Student: The target is ferrous iron transport protein A from Anaerospora.

Its sequence is: MDDVMPLTLLKRGDKAIVASLEPLTAAHFSKLSAFGILPDVLVCVVQSSPAVILQIDYTKVALDRRIAQGIMVVKLRK

The starting nanobody is: EVQLVESGGGLVQAGGSLRLSCVASGITISGRSLAWYRQPPGNERDWVATIAGSSTYYADSVKGRFTVSRDNAKNTLYLQMNSLEPEDTATYYCWDLETDIWGQGTLVTVSS

Tutor: Every structure and binding outcome here is predicted from models of the two proteins together, with nothing measured.

Student: What does the binder replacement L97→I do?

Tutor: L97, in the CDR3 loop, rests against target P23 and L24, and its backbone hydrogen-bonds to target R66. The modelled interface deteriorates sharply, with no reliable placement of the binder. Isoleucine branches next to the backbone, which may crowd the loop. The starting design remains the baseline, our best so far.

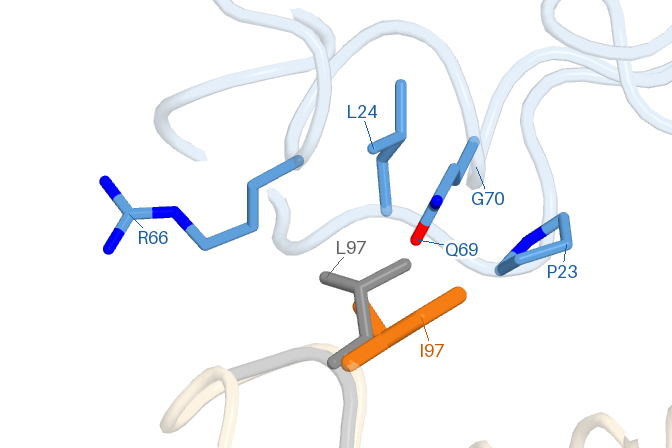
Binder L97→I near target P23, L24, R66, Q69 and G70, with the old side chain gray, the new one orange and target residues blue. In every panel, a dashed line is a polar contact in that particular model; some don't hold up in repeat predictions, and the text doesn't count them.

Student: What about S55→P with D100→E?

Tutor: S55 in CDR2 hydrogen-bonds to target E22, and D100 in CDR3 lies against target R66. This design's modelled interface deteriorates greatly, and no dependable complex emerges. Proline removes the bonding hydroxyl and restricts the backbone, but either replacement could be responsible.

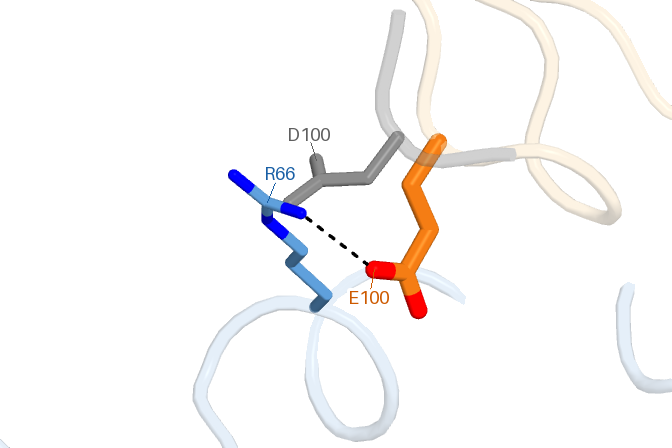
Binder D100→E beside target R66.

Student: And Y58→L together with L97→I?

Tutor: Y58 in CDR2 only grazes target V4, while L97 contacts target P23, L24 and R66. Again the modelled interface deteriorates severely, leaving the binder's position uncertain. L97→I does that alone, so we learn little about position 58.

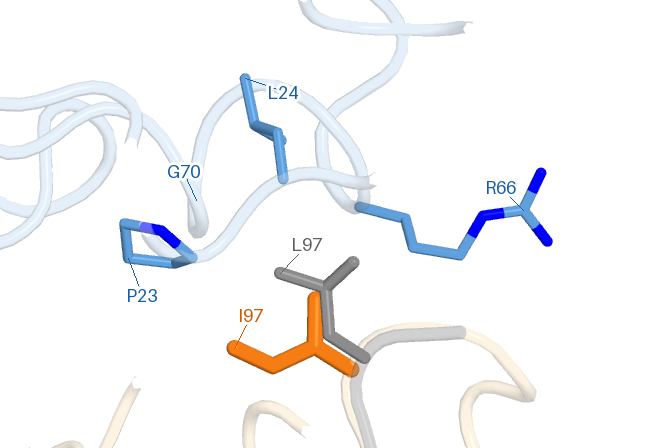
Binder L97→I with target P23, L24, R66 and G70.

Student: How do L97→F and E98→T fare?

Tutor: Both original CDR3 residues bond to target R66 through their backbones, and L97 also touches target P23 and L24. The modelled interface deteriorates. F97 meets target G70 instead, and T98 merely brushes target T25 and R66. Both backbone bonds disappear, suggesting that the loop shifts unfavorably.

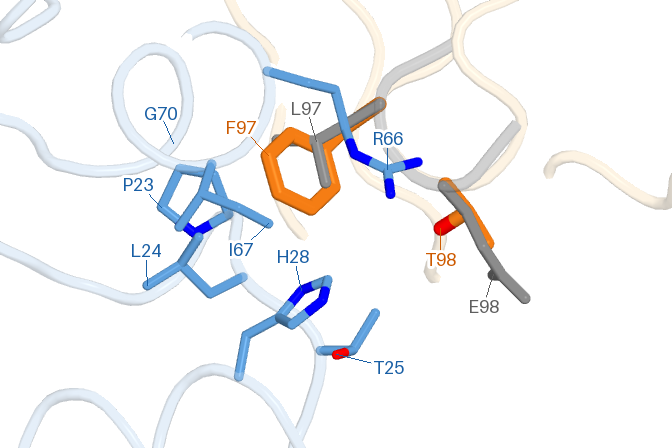
Binder L97→F and E98→T among target P23, L24, T25, R66 and G70.

Student: What happens with W95→N?

Tutor: W95 in CDR3 presses against target R66 and Q69. With asparagine the modelled interface improves, making this design the baseline. N95 hardly reaches target Q69, but other contacts move. Binder L97 leaves target P23 and L24 for Q69, binder Y57 trades packing against target V4 for S20, and binder E98 meets target T25. Removing the bulky ring probably lets the binder settle differently.

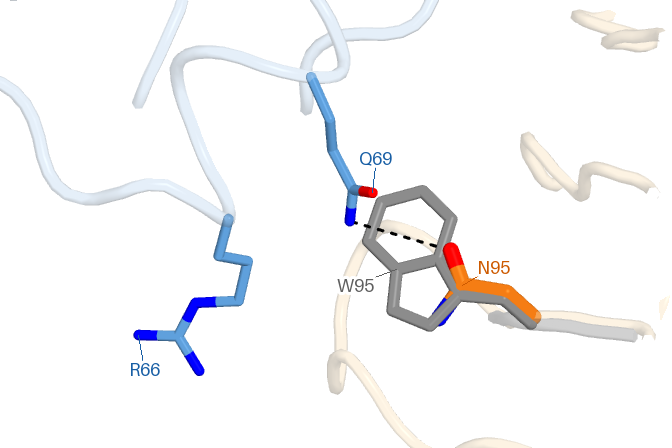
Binder W95→N beside target R66 and Q69.

Student: From there, what does L97→M do?

Tutor: L97 now lies against target Q69. The modelled interface improves, and M97 joins the baseline. It keeps that contact, while binder Y37 gains a hydrogen bond to the same glutamine. A flexible, unbranched chain may fit here more easily than a branched or aromatic one.

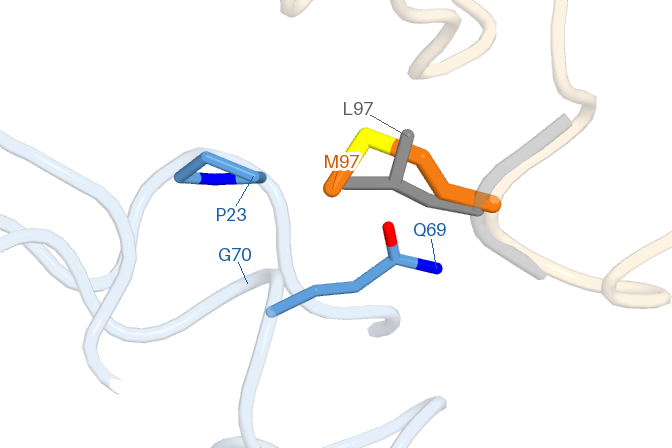
Binder L97→M near target P23, Q69 and G70.

Student: What about E98→L with D100→E?

Tutor: E98 rests on target T25, and D100 skims target Q69. The modelled interface deteriorates sharply. L98 still touches target T25. E100 forms a salt bridge with target R66 but approaches the negative target D64, and binder N95 loses a hydrogen bond it has to target Q69 in the baseline. Those costs may outweigh the bridge, though the replacements cannot be judged separately.

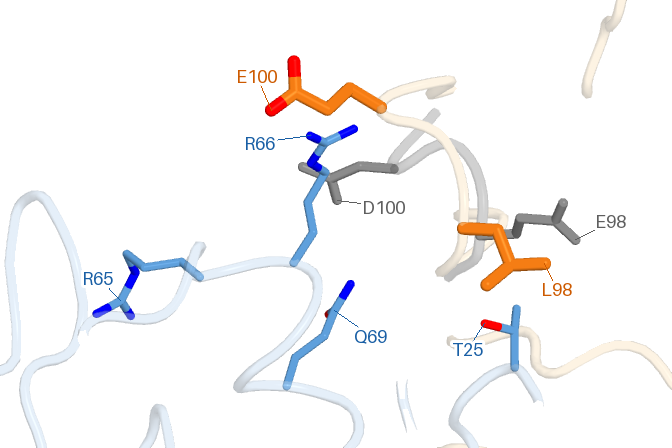
Binder E98→L and D100→E with target T25, R65, R66 and Q69.

Student: And A52→G with G53→L?

Tutor: In CDR2, A52 sits against target E22 and P23, while G53 has no consistent partner. The modelled interface improves, so both enter the baseline. G52 makes little contact, but target E22 gains hydrogen bonds from binder L53's backbone and binder S54's backbone and side chain. Framework W47 also reaches target V4, although binder S55 loses its side-chain bond to target E22 and binder E98 leaves target T25. The pair may reshape the loop around the glutamate's carboxylate.

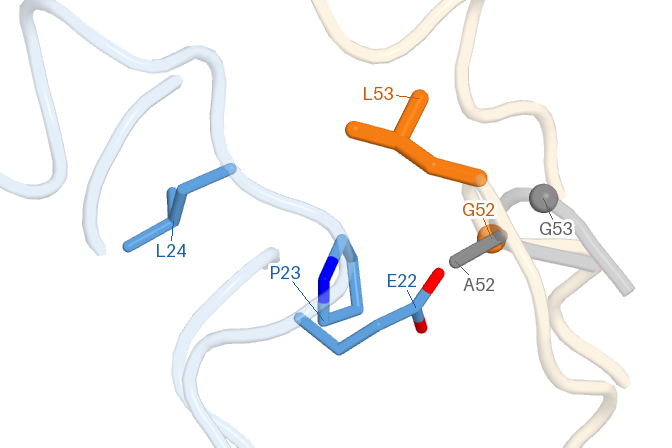
Binder A52→G and G53→L beside target E22, P23 and L24.

Student: What does N95→Y do?

Tutor: N95 hydrogen-bonds to target Q69. With tyrosine, the modelled interface deteriorates, even though Y95 both bonds to and lies against that residue. As with tryptophan, a large ring probably hinders the fit.

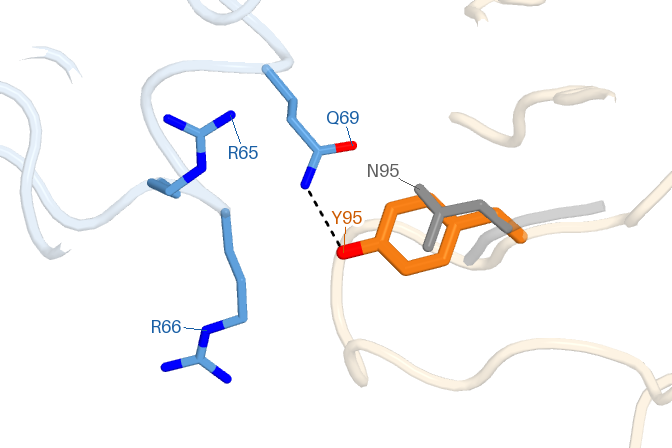
Binder N95→Y near target R65, R66 and Q69.

Student: How about T99→V?

Tutor: T99 in CDR3 only brushes target R66. The modelled interface deteriorates. Valine makes the same glancing contact, so the contacts do not explain the result.

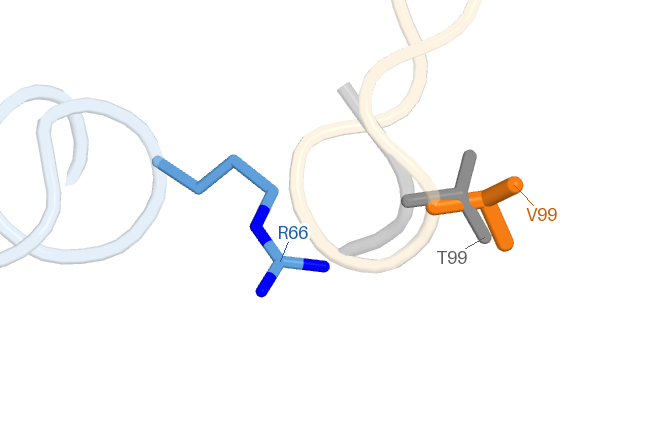
Binder T99→V beside target R66.

Student: What follows from S33→V and Y57→L?

Tutor: S33 in CDR1 touches target P23 and hydrogen-bonds to its backbone. Y57 in CDR2 bonds to target S20 and E22 and lies against P23 and M72. The modelled interface deteriorates drastically, with no trustworthy binding arrangement. Both replacements remove a bonding hydroxyl, so either could contribute.

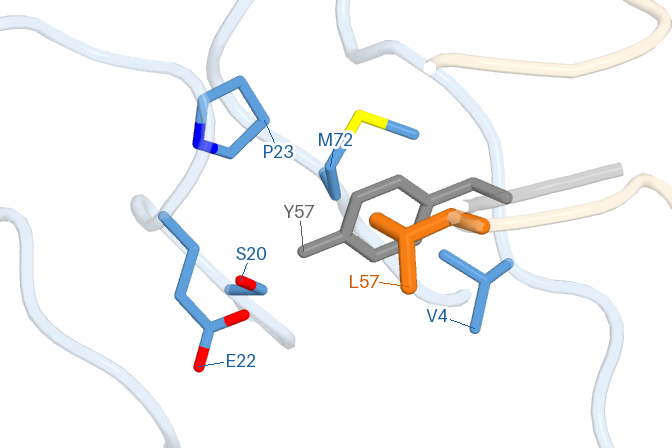
Binder Y57→L among target V4, S20, E22, P23 and M72.

Student: And from G52→P with Y57→R?

Tutor: G52 lightly touches target E22 and P23, while Y57 spans target S20, E22, P23 and M72. Here too the modelled interface deteriorates greatly, and the binder cannot be placed reliably. Proline may distort the loop, and flexible arginine may be a poor substitute for a flat ring.

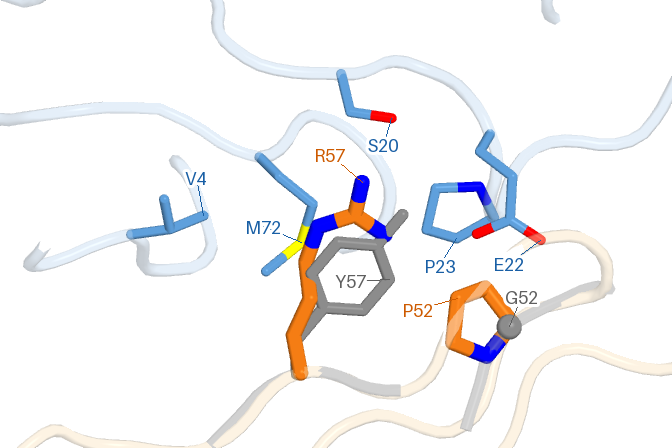
Binder G52→P and Y57→R, overlaid on the baseline's pose, with target V4, S20, E22, P23 and M72.

Student: What does S55→L do?

Tutor: S55 now bonds to target E22 through its backbone. The modelled interface is essentially unchanged, and the baseline keeps serine. Leucine preserves the bond and adds packing against that glutamate. A backbone bond can survive a change of side chain, which likely explains the tolerance.

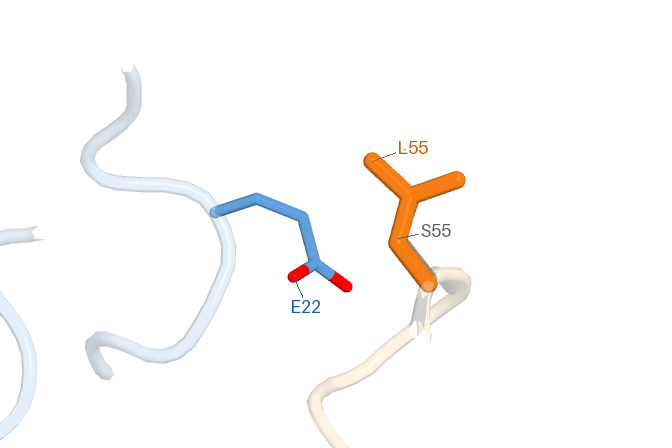
Binder S55→L beside target E22.

Student: What about S54→N with D100→Q?

Tutor: S54 holds target E22 through backbone and side chain. D100 now lies against target R65 and R66, forming a salt bridge with R65. The modelled interface deteriorates steeply. N54 keeps only the backbone bond, and neutral Q100 only the contact with target R66. The lost hydroxyl bond, the lost charge pair or both may matter.

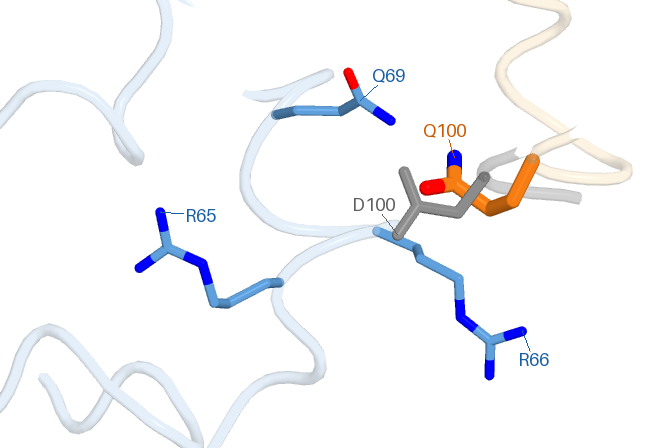
Binder D100→Q near target R65, R66 and Q69.

Student: How does M97→N fare?

Tutor: M97 rests against target Q69 and bonds to it through the backbone. The modelled interface deteriorates. Asparagine retains both contacts, so they offer no explanation, though a short polar chain may fill the space less well.

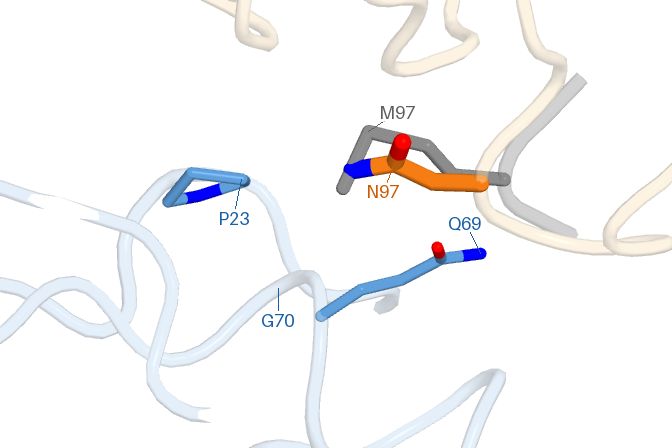
Binder M97→N with target P23, Q69 and G70.

Student: And L53→P with N95→W?

Tutor: L53's backbone bonds to target E22, and N95 bonds to target Q69. The modelled interface deteriorates severely. P53 touches target E22 but has no backbone NH to donate. W95 lies against target R66 and Q69 without the hydrogen bond, and binder M97 moves from target Q69 to P23 and G70. Both the missing donor and the restored bulk plausibly contribute.

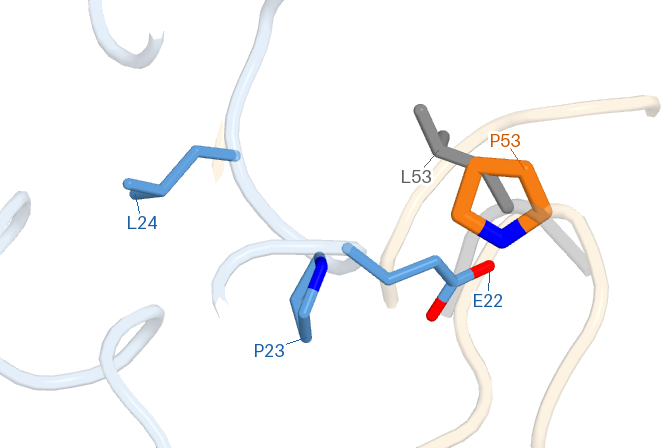
Binder L53→P beside target E22, P23 and L24.

Student: What does Y57→H do?

Tutor: Y57 bonds to target S20 and E22 while covering P23 and M72. The modelled interface deteriorates sharply. Histidine keeps only the contact with target M72, and binder S55 switches from a backbone to a side-chain bond with target E22. The smaller ring probably cannot reach the partners of tyrosine's hydroxyl.

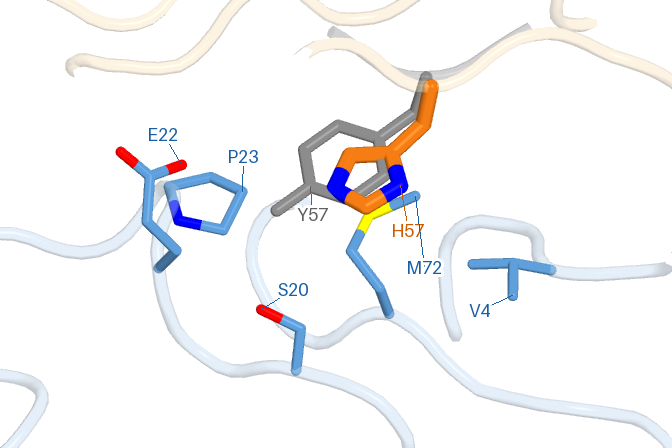
Binder Y57→H among target V4, S20, E22, P23 and M72.

Student: What about L53→H with Y58→W?

Tutor: L53 has its backbone bond to target E22, and Y58 grazes target V4. The modelled interface improves, and both join the baseline. H53 keeps that bond, nestles against target E22 and P23, and hydrogen-bonds to the target backbone at E22, P23 and L24. W58 still only skims target V4. Binder T50 gains contact with target P23 and M72, and binder E98 regains target T25. The contacts suggest that histidine's polar ring suits this stretch of backbone, but neither replacement is tested alone.

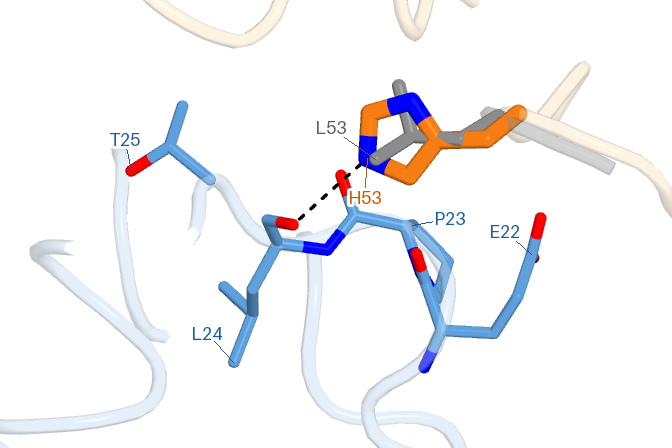
Binder L53→H beside target E22, P23, L24 and T25.

Student: Which design is best overall?

Tutor: The one carrying A52→G, G53→H, Y58→W, W95→N and L97→M. Its modelled interface improves greatly over the start and is predicted with confidence.

Its sequence is: EVQLVESGGGLVQAGGSLRLSCVASGITISGRSLAWYRQPPGNERDWVATIGHSSTYWADSVKGRFTVSRDNAKNTLYLQMNSLEPEDTATYYCNDMETDIWGQGTLVTVSS

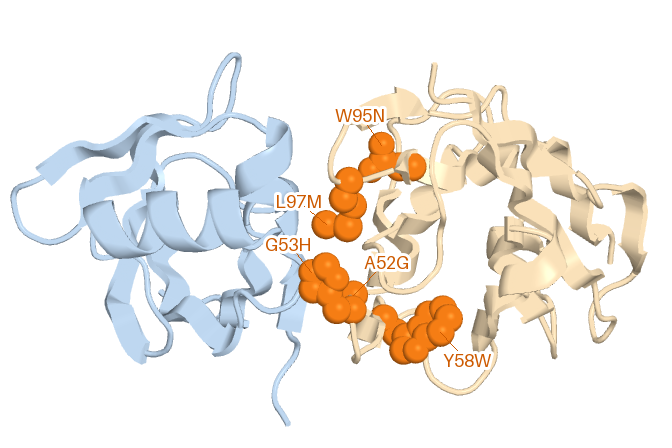
The whole final complex, with the target pale blue, the binder pale orange and side chains that differ from the start as orange spheres.

Student: So what does this target want from a binder?

Tutor: The predictions favor a CDR2 that surrounds target E22 with hydrogen-bond donors: the backbones of binder residues 53 to 55 and the hydroxyls of S54 and Y57. Tyrosine at 57 supplies both reach and packing, and the best design pairs glycine at 52 with a polar ring at 53. Binder S33 bonds to the backbone of target P23, while framework W47 covers the nonpolar patch of target M5, P6, L9 and M72, though its importance is untested.

In CDR3, they favor small, polar asparagine at 95 and flexible, nonpolar methionine at 97, both near target Q69, with T99 and D100 retained. They disfavor large rings at 95, isoleucine or asparagine at 97, valine at 99 and histidine at 57. Designs that put proline in CDR2 or replace D100 also fare poorly, although each carries a second replacement. Added contact alone is a weak guide, since a design can gain packing or a salt bridge while its modelled interface deteriorates.